Engineer: How does a small protein grip a site made mostly of loops, where exposed backbone needs hydrogen bonds and oily side chains need cover? The target is a TlpA family protein disulfide reductase from Bacteroidota.

Target sequence: MTDVKFLLIACTLITFGCSTPEAEHELLTGETRFNEPVPVFSKVTLSGETLTEADLKGKVTLVNFWATWCGPCIIETPDFVALQEEWKDRPFQIIGVSMDETGFEAVQPFVNDFMVNYPQILDEGPLADGFGGVWALPTTFLVDGDGQVQSSFLGLFPMEKRRDYLDKLVKELES

Starting 72-residue minibinder: QIIKEEIEAGKVKIVMFYDKEDGSYYVSVIDDRASFKAKTYEEAIERAKKVADEFEKETPNEELKIKSFTIQ

Here is the predicted structure of the unmutated complex.
């Protein structure tokens, strides 16, 4: 007597119990999805250390292309500094890539004034091309723990919209 | 002398300054949320259009409207 109702309810629940019927999350304006390895590089940082693509393995990395003359780059810097400090004991890092033509001479005063707490390297022409091109600043690339570029963000980094996703990726590495 | 140009590309406003000291065009795009530097006017316009198109993929910009004026 109730068998038909149970079967219909179960089929309905199974149909609604499927995951999302659509894609996982929508891209933000200015966000581009990738699946490419980070380019091979070797760069000396502002503090004199050598940084290579191998140093991105096992961490979620934001690779931030910027310049001291770039107004929106300056505006977003405090948010990156705060995130780097908050997540300093997690498998997470930010790397600044300056496109300033005068190199570290331009970068050092800015780092001092804004108390930037993450490594700085210079593009010097080839690094931006290796990431697939940088059309405007800031441009931030999200690199996962396997060294794969997952996405890029043209313009101000959408911290509020992407912080939870970054946290998810970092948690996956912590396990 | 700084030459300021405002360019409308669909929903995107683009502001350009020419700095005679270094011979470069400094371009603000996406409501001052992004910037780039170019060596020629033609490069500046072409990149500005490309950036605007990439940012507004649903409504690609087909025509640029240029407003230019000189700032002291």
């Amino acid at each position: 007597m109730t068998d038909v109702k149970f079967l219909l309810i179960a089929c309905t629940l199974i149909t609604f119990g499927c995951s999302t019927p659509e894609a996982e999350h929508e891209l933000l304006t200015g966000e581009t999805r990738f699946n490419e390895p980070v380019p091979v590089f070797s760069k000396v940082t502002l503090s004199g250390e050598t940084l290579t693509e191998a140093d991105l393995k096992g961490k979620v990395t934001l690779v931030n292309f910027w310049a001291t003359w770039c107004g929106p780059c300056i505006i977003e810097t405090p948010d990156f500094v705060a995130l780097q400090e908050e997540w300093k004991d997690r498998p997470f890092q930010i790397i600044g890539v300056s496109m300033d033509e005068t190199g570290f001479e331009a970068v050092q005063p800015f780092v001092n004034d804004f108390m930037v707490n993450y490594p700085q390297i210079l593009d010097e022409g080839p690094l931006a091309d290796g990431f697939g091109g940088v059309w405007a600043l800031p441009t931030t690339f999200l690199v996962d723990g396997d060294g794969q570029v997952q996405s890029s963000f043209l313009g101000l980094f959408p911290m509020e919209k992407r912080r939870d996703y970054l946290d998810k990726l970092v948690k996956e590495l912590e396990s | 002398q700084i030459i300021k140009e405002e360019i409308e590309a669909g929903k995107v406003k683009i502001v350009m300054f020419y700095d005679k000291e270094d011979g470069s065009y400094y371009v603000s795009v996406i409501d001052d949320r992004a910037s780039f530097k170019a060596k020629t006017y033609e490069e500046a316009i072409e990149r500005a259009k490309k950036v605007a198109d990439e940012f507004e993929k649903e409504t690609p910009n087909e025509e640029l409207k240029i407003k230019s004026f000189t700032i002291q």

Analyst: Every complex here is modeled, so structures and binding outcomes alike are predictions, not measurements.

Engineer: How does A34Y rank against the starting design?

Analyst: Far below it in predicted binding. Binder Ala34, on strand 4, grazes target Pro72, Ala136, Leu137, Pro138 and Gly155. With tyrosine, no reliable pose emerges, suggesting there is no room for a ring.

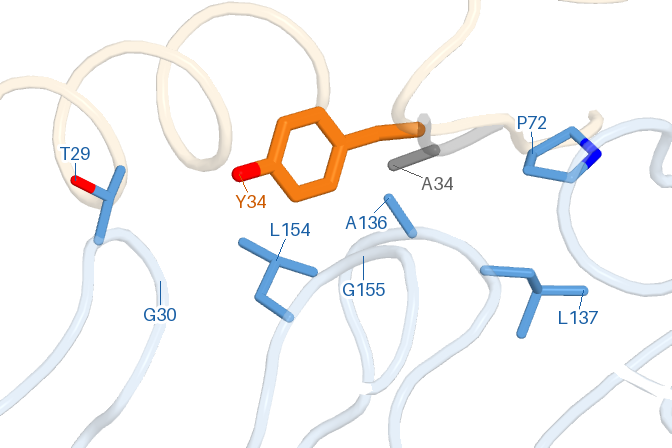
A34Y near target Pro72, Ala136 and Leu137, with the old side chain gray, the new orange and target residues blue. Throughout, dashed lines are the polar contacts of just the one model drawn; some don't hold up in repeat predictions, and the text doesn't count them.

Engineer: Does V29I gain or lose affinity?

Analyst: Neither, as modeled. Binder Val29 on strand 3 brushes target Ala136, and isoleucine finds no lasting contact. The start remains the current lead.

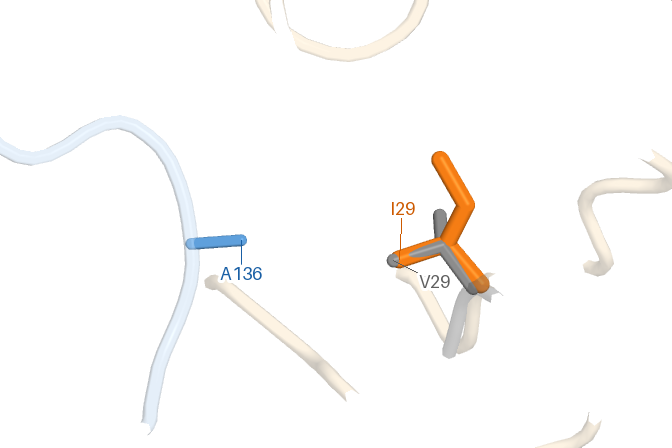
V29I beside target Ala136.

Engineer: Does Y26V bind more or less avidly?

Analyst: About equally, by prediction. Binder Tyr26 on strand 3 rests against target Trp69. Valine gives that up, while binder Phe55 gains a backbone hydrogen bond with target Gly30, possibly compensating. The swap is dropped.

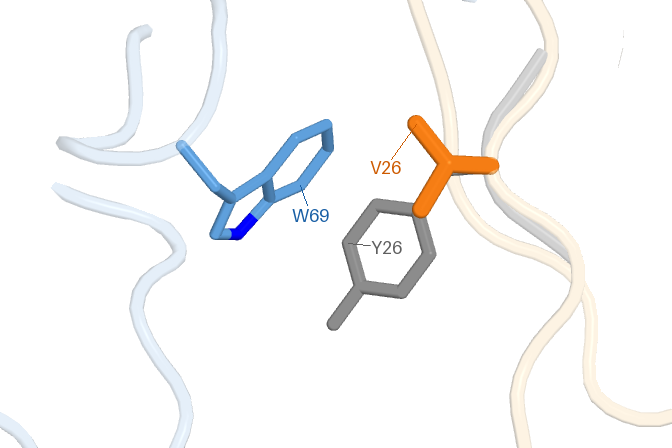
Y26V beside target Trp69.

Engineer: Do I30L, F36Y, R47Q and F55P together leave binding intact?

Analyst: Yes, predicted binding is essentially untouched, though the pose shifts. Binder positions 30 and 36 still meet target Leu154 and Ala136, respectively, and Gln47 preserves arginine's hydrogen bond to the backbone of target Trp135. Proline loses phenylalanine's packing against target Thr29 and Gly30. None is kept.

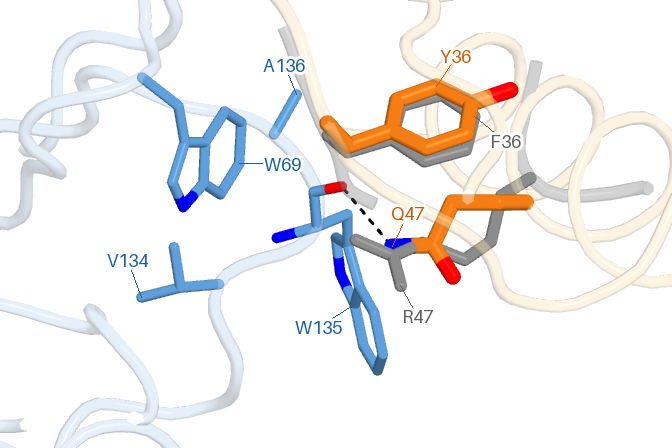
F36Y and R47Q with target Trp135 and Ala136.

Engineer: Where does a design with R33L, K37Y, K39H and V51L rank?

Analyst: Far below the current lead in predicted binding, with no dependable pose. Beforehand, binder Arg33 meets target Leu156, Lys37 forms a salt bridge with target Glu101, and Val51 touches target Trp135. Removing positive charges may hurt, but no swap can be singled out.

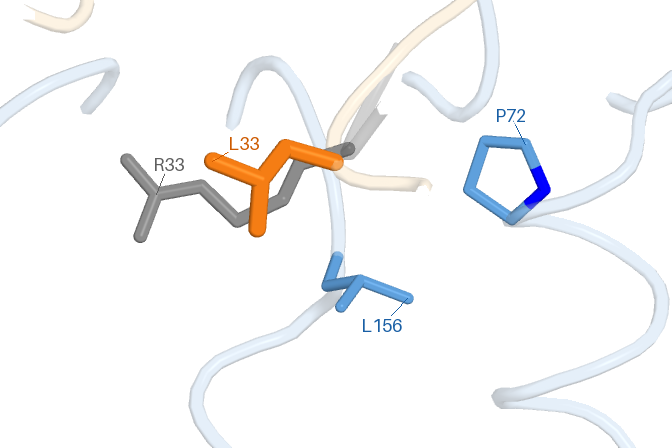
R33L with target Pro72 and Leu156.

Engineer: Tell me whether S35W gains or loses affinity.

Analyst: It gains predicted affinity and becomes the current lead. Binder Ser35 on strand 4 pairs backbone to backbone with target Leu137. Tryptophan keeps that hydrogen bond and spreads over target Trp69, Cys70, Gly71 and Pro72, probably burying more nonpolar surface.

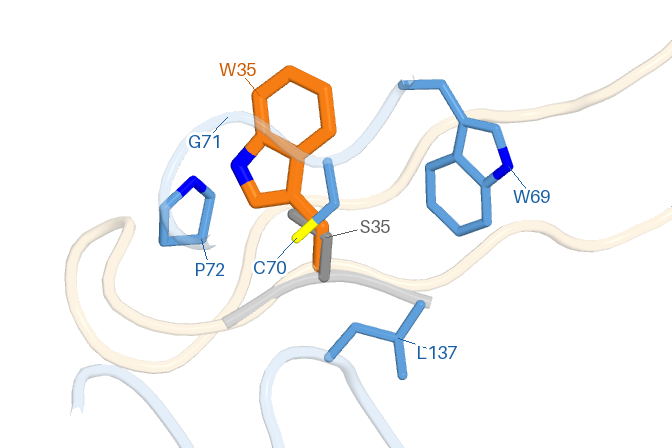
S35W with target Trp69 through Pro72 and Leu137.

Engineer: Is binding more or less avid with K37Y alone?

Analyst: Much less avid, as computed. Tyrosine on strand 4 still lies against target Trp69 and hydrogen-bonds to target Glu101, but lysine's salt bridge is gone. A neutral ring seems a poor substitute for a charge beside that carboxylate.

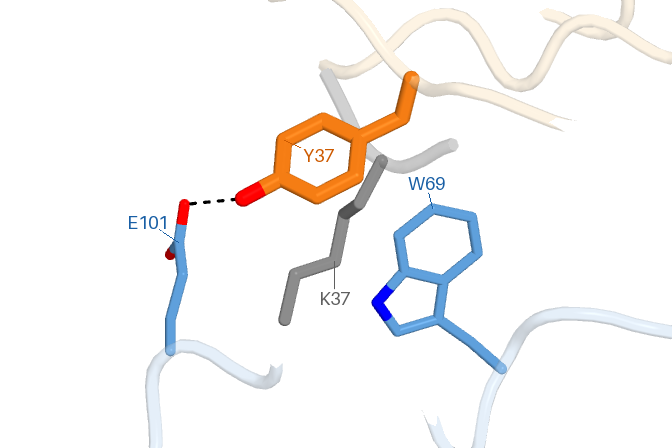
K37Y with target Trp69 and Glu101.

Engineer: Does binding hold up under K37Q, E54D, K57M and K65M?

Analyst: No, predicted binding is impaired. Binder Gln37 loses the salt bridge to target Glu101, though binder Lys39 picks it up. The shorter Asp54 only skims target Trp135, and binder Arg33 loses its hold on target Leu156. Neither methionine makes steady contact. Several losses could contribute.

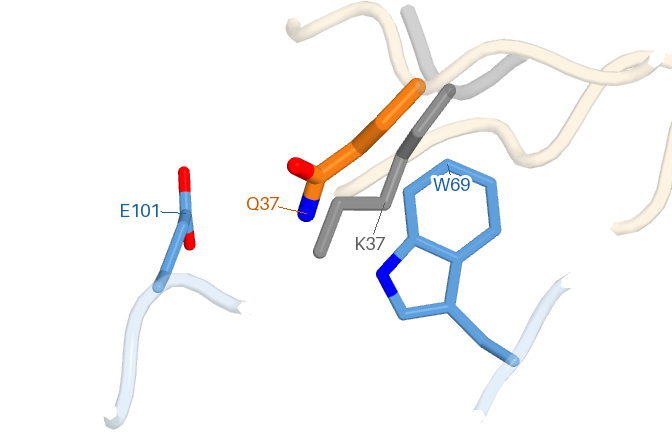
K37Q with target Trp69 and Glu101.

Engineer: How does R47I rank against the current lead?

Analyst: Below it in modeled binding. Binder Arg47 on helix 1 hydrogen-bonds to the backbone of target Trp135. Isoleucine packs against that residue, but its side chain cannot donate the bond, which likely explains the loss.

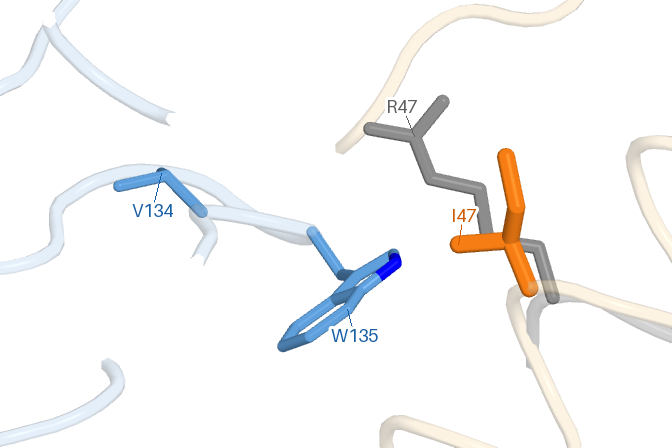
R47I with target Val134 and Trp135.

Engineer: Do Y26G, R33K, R47Q and E54Q raise or lower affinity?

Analyst: They lower predicted affinity sharply. Binder Lys33 and Gln47 preserve the old hydrogen bonds. Glycine gives up target Trp69, Gln54 moves from target Trp135 to Leu154, and binder Trp35 loses target Gly71. Since valine is tolerated at 26, glycine may loosen the strand, but that swap is not isolated.

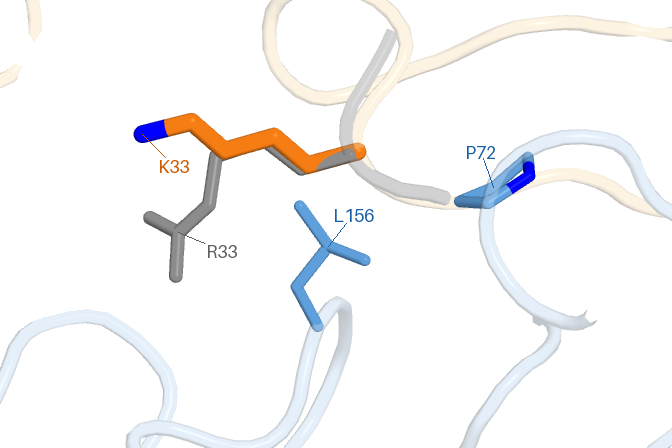
R33K with target Pro72 and Leu156.

Engineer: With I14L, I30E, W35A and E54A, is binding more or less avid?

Analyst: More avid, by prediction, and all four enter the current lead. Binder Ala35 retains target Pro72 and the backbone bond to target Leu137, but sheds tryptophan's other contacts. Glu30 leaves target Leu154, Ala54 leaves target Trp135, and Leu14 has no steady partner. These are mostly losses, so the contacts do not explain the gain.

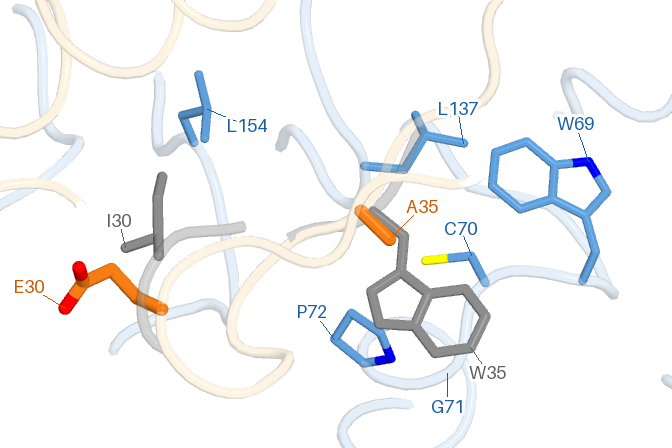
W35A and I30E with target Trp69, Pro72, Leu137 and Leu154.

Engineer: Do D32K, A35M, R47V and V51A leave binding intact?

Analyst: No, computed binding suffers badly, and the pose moves. Binder position 32 trades target Pro72 for Ile75, while Met35 adds target Trp69 and Cys70. At target Trp135, binder Val47 loses the hydrogen bond and Ala51 loses most of its packing. That echoes R47I, though the cause may be shared.

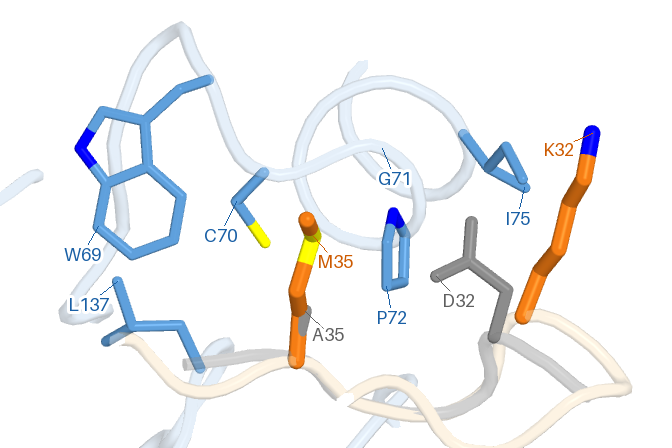
A35M and D32K with target Trp69, Cys70, Pro72 and Ile75.

Engineer: Where does R33M rank?

Analyst: Level with the current lead in predicted binding, so arginine stays. Methionine on strand 4 adds packing against target Leu156 and keeps the backbone hydrogen bond to it, which needs no charged side chain.

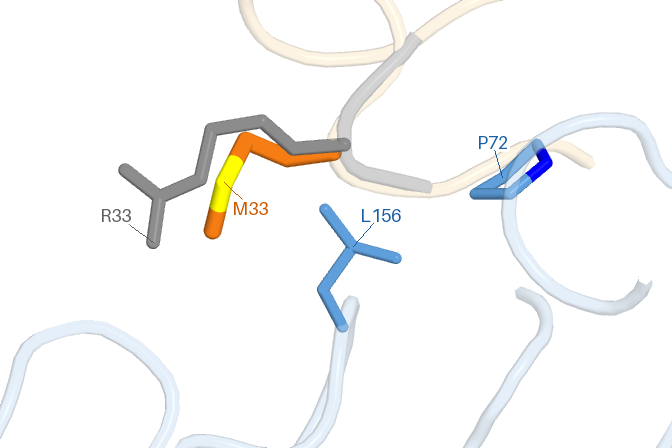
R33M with target Pro72 and Leu156.

Engineer: Does F55A gain or lose affinity?

Analyst: It gains modeled affinity and becomes the current lead. Binder Phe55 on helix 1 lies against target Thr29, Gly30 and Leu154. Alanine makes only glancing contacts, but the pose shifts: binder Val29 reaches target Leu28, and Glu30 reaches target Leu27 and Leu28. Removing the ring may let that target loop settle closer. The earlier design containing Pro55 shows no gain, so residue type or context probably matters too.

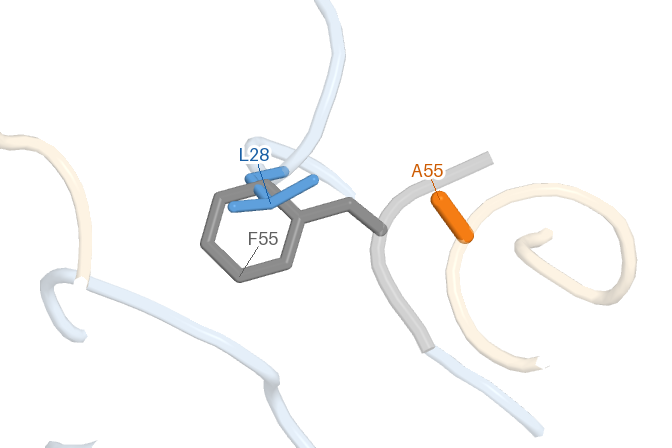
F55A near target Leu28, with the old binder laid onto the new pose.

Engineer: Does D32N bind more or less avidly?

Analyst: Equally, as predicted, and it is not kept. Binder Asp32, in a loop, rests on target Pro72, which asparagine only brushes. In the shifted pose, binder Asn61 hydrogen-bonds to the backbone of target Thr29, perhaps offsetting that.

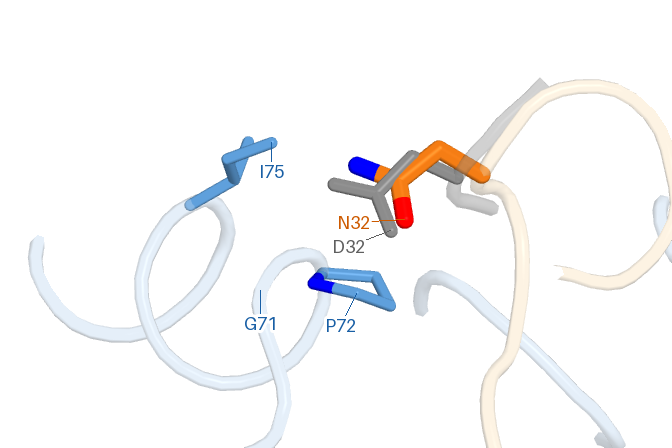
D32N with target Gly71, Pro72 and Ile75.

Engineer: Does I66V leave binding intact?

Analyst: Yes, expected binding is essentially untouched. Neither side chain on binder helix 2 holds the target, although the pose shifts and binder Arg33 slips off target Thr29. Isoleucine stays.

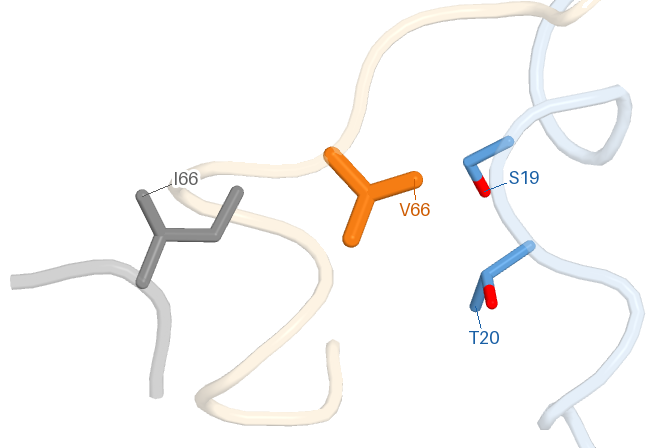
I66V with target Ser19 and Thr20, the old binder laid onto the new pose.

Engineer: How does L64H rank?

Analyst: Level with the current lead in computed binding, so leucine stays. This helix 2 position also lacks steady target contact before and after. Again the pose moves and binder Arg33 leaves target Thr29, at no apparent cost.

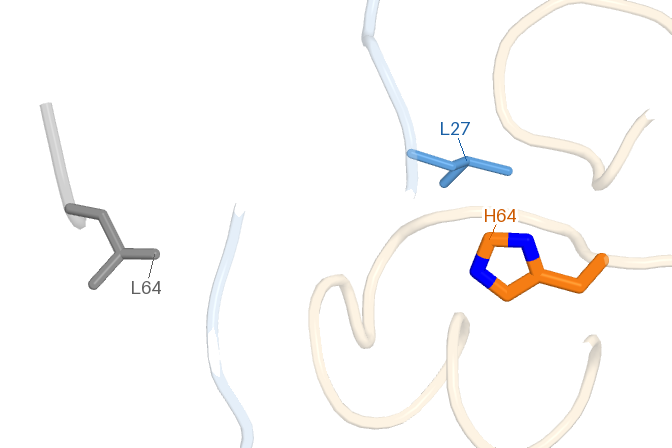
L64H with target Leu27, the old binder laid onto the new pose.

Engineer: Which design is best overall?

Analyst: The one carrying I14L, I30E, S35A, E54A and F55A relative to the start. Its predicted binding is far better, and its interface is confidently modeled.

Final sequence: QIIKEEIEAGKVKLVMFYDKEDGSYYVSVEDDRAAFKAKTYEEAIERAKKVADAAEKETPNEELKIKSFTIQ

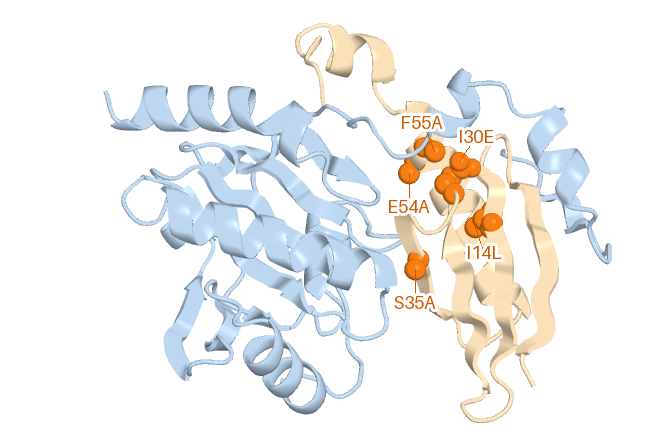
The final complex, target pale blue and binder pale orange, with side chains that differ from the start as orange spheres.

Engineer: What does this target want from a binder?

Analyst: The predictions favor a strand whose backbone bonds to target Leu156 and Leu137 through binder positions 33 and 35. Arginine or methionine serves at 33, and 34 appears to need a small residue. At 35, tryptophan beats serine, yet alanine suffices in the best design.

They also favor a hydrogen-bond donor at binder 47 for the backbone of target Trp135, with binder Lys50 and Val51 packed against that residue, and a lysine near target Glu101. That salt bridge comes from binder Lys37 initially and Lys39 finally. Alanine is preferred to phenylalanine at binder 55, in a pose where binder Val29, Glu30, Arg33, Glu58 and Thr59 engage the target loop from Leu27 to Glu31.

The swaps to avoid, on these predictions, are tyrosine at binder 34 or 37 and a purely nonpolar side chain at 47.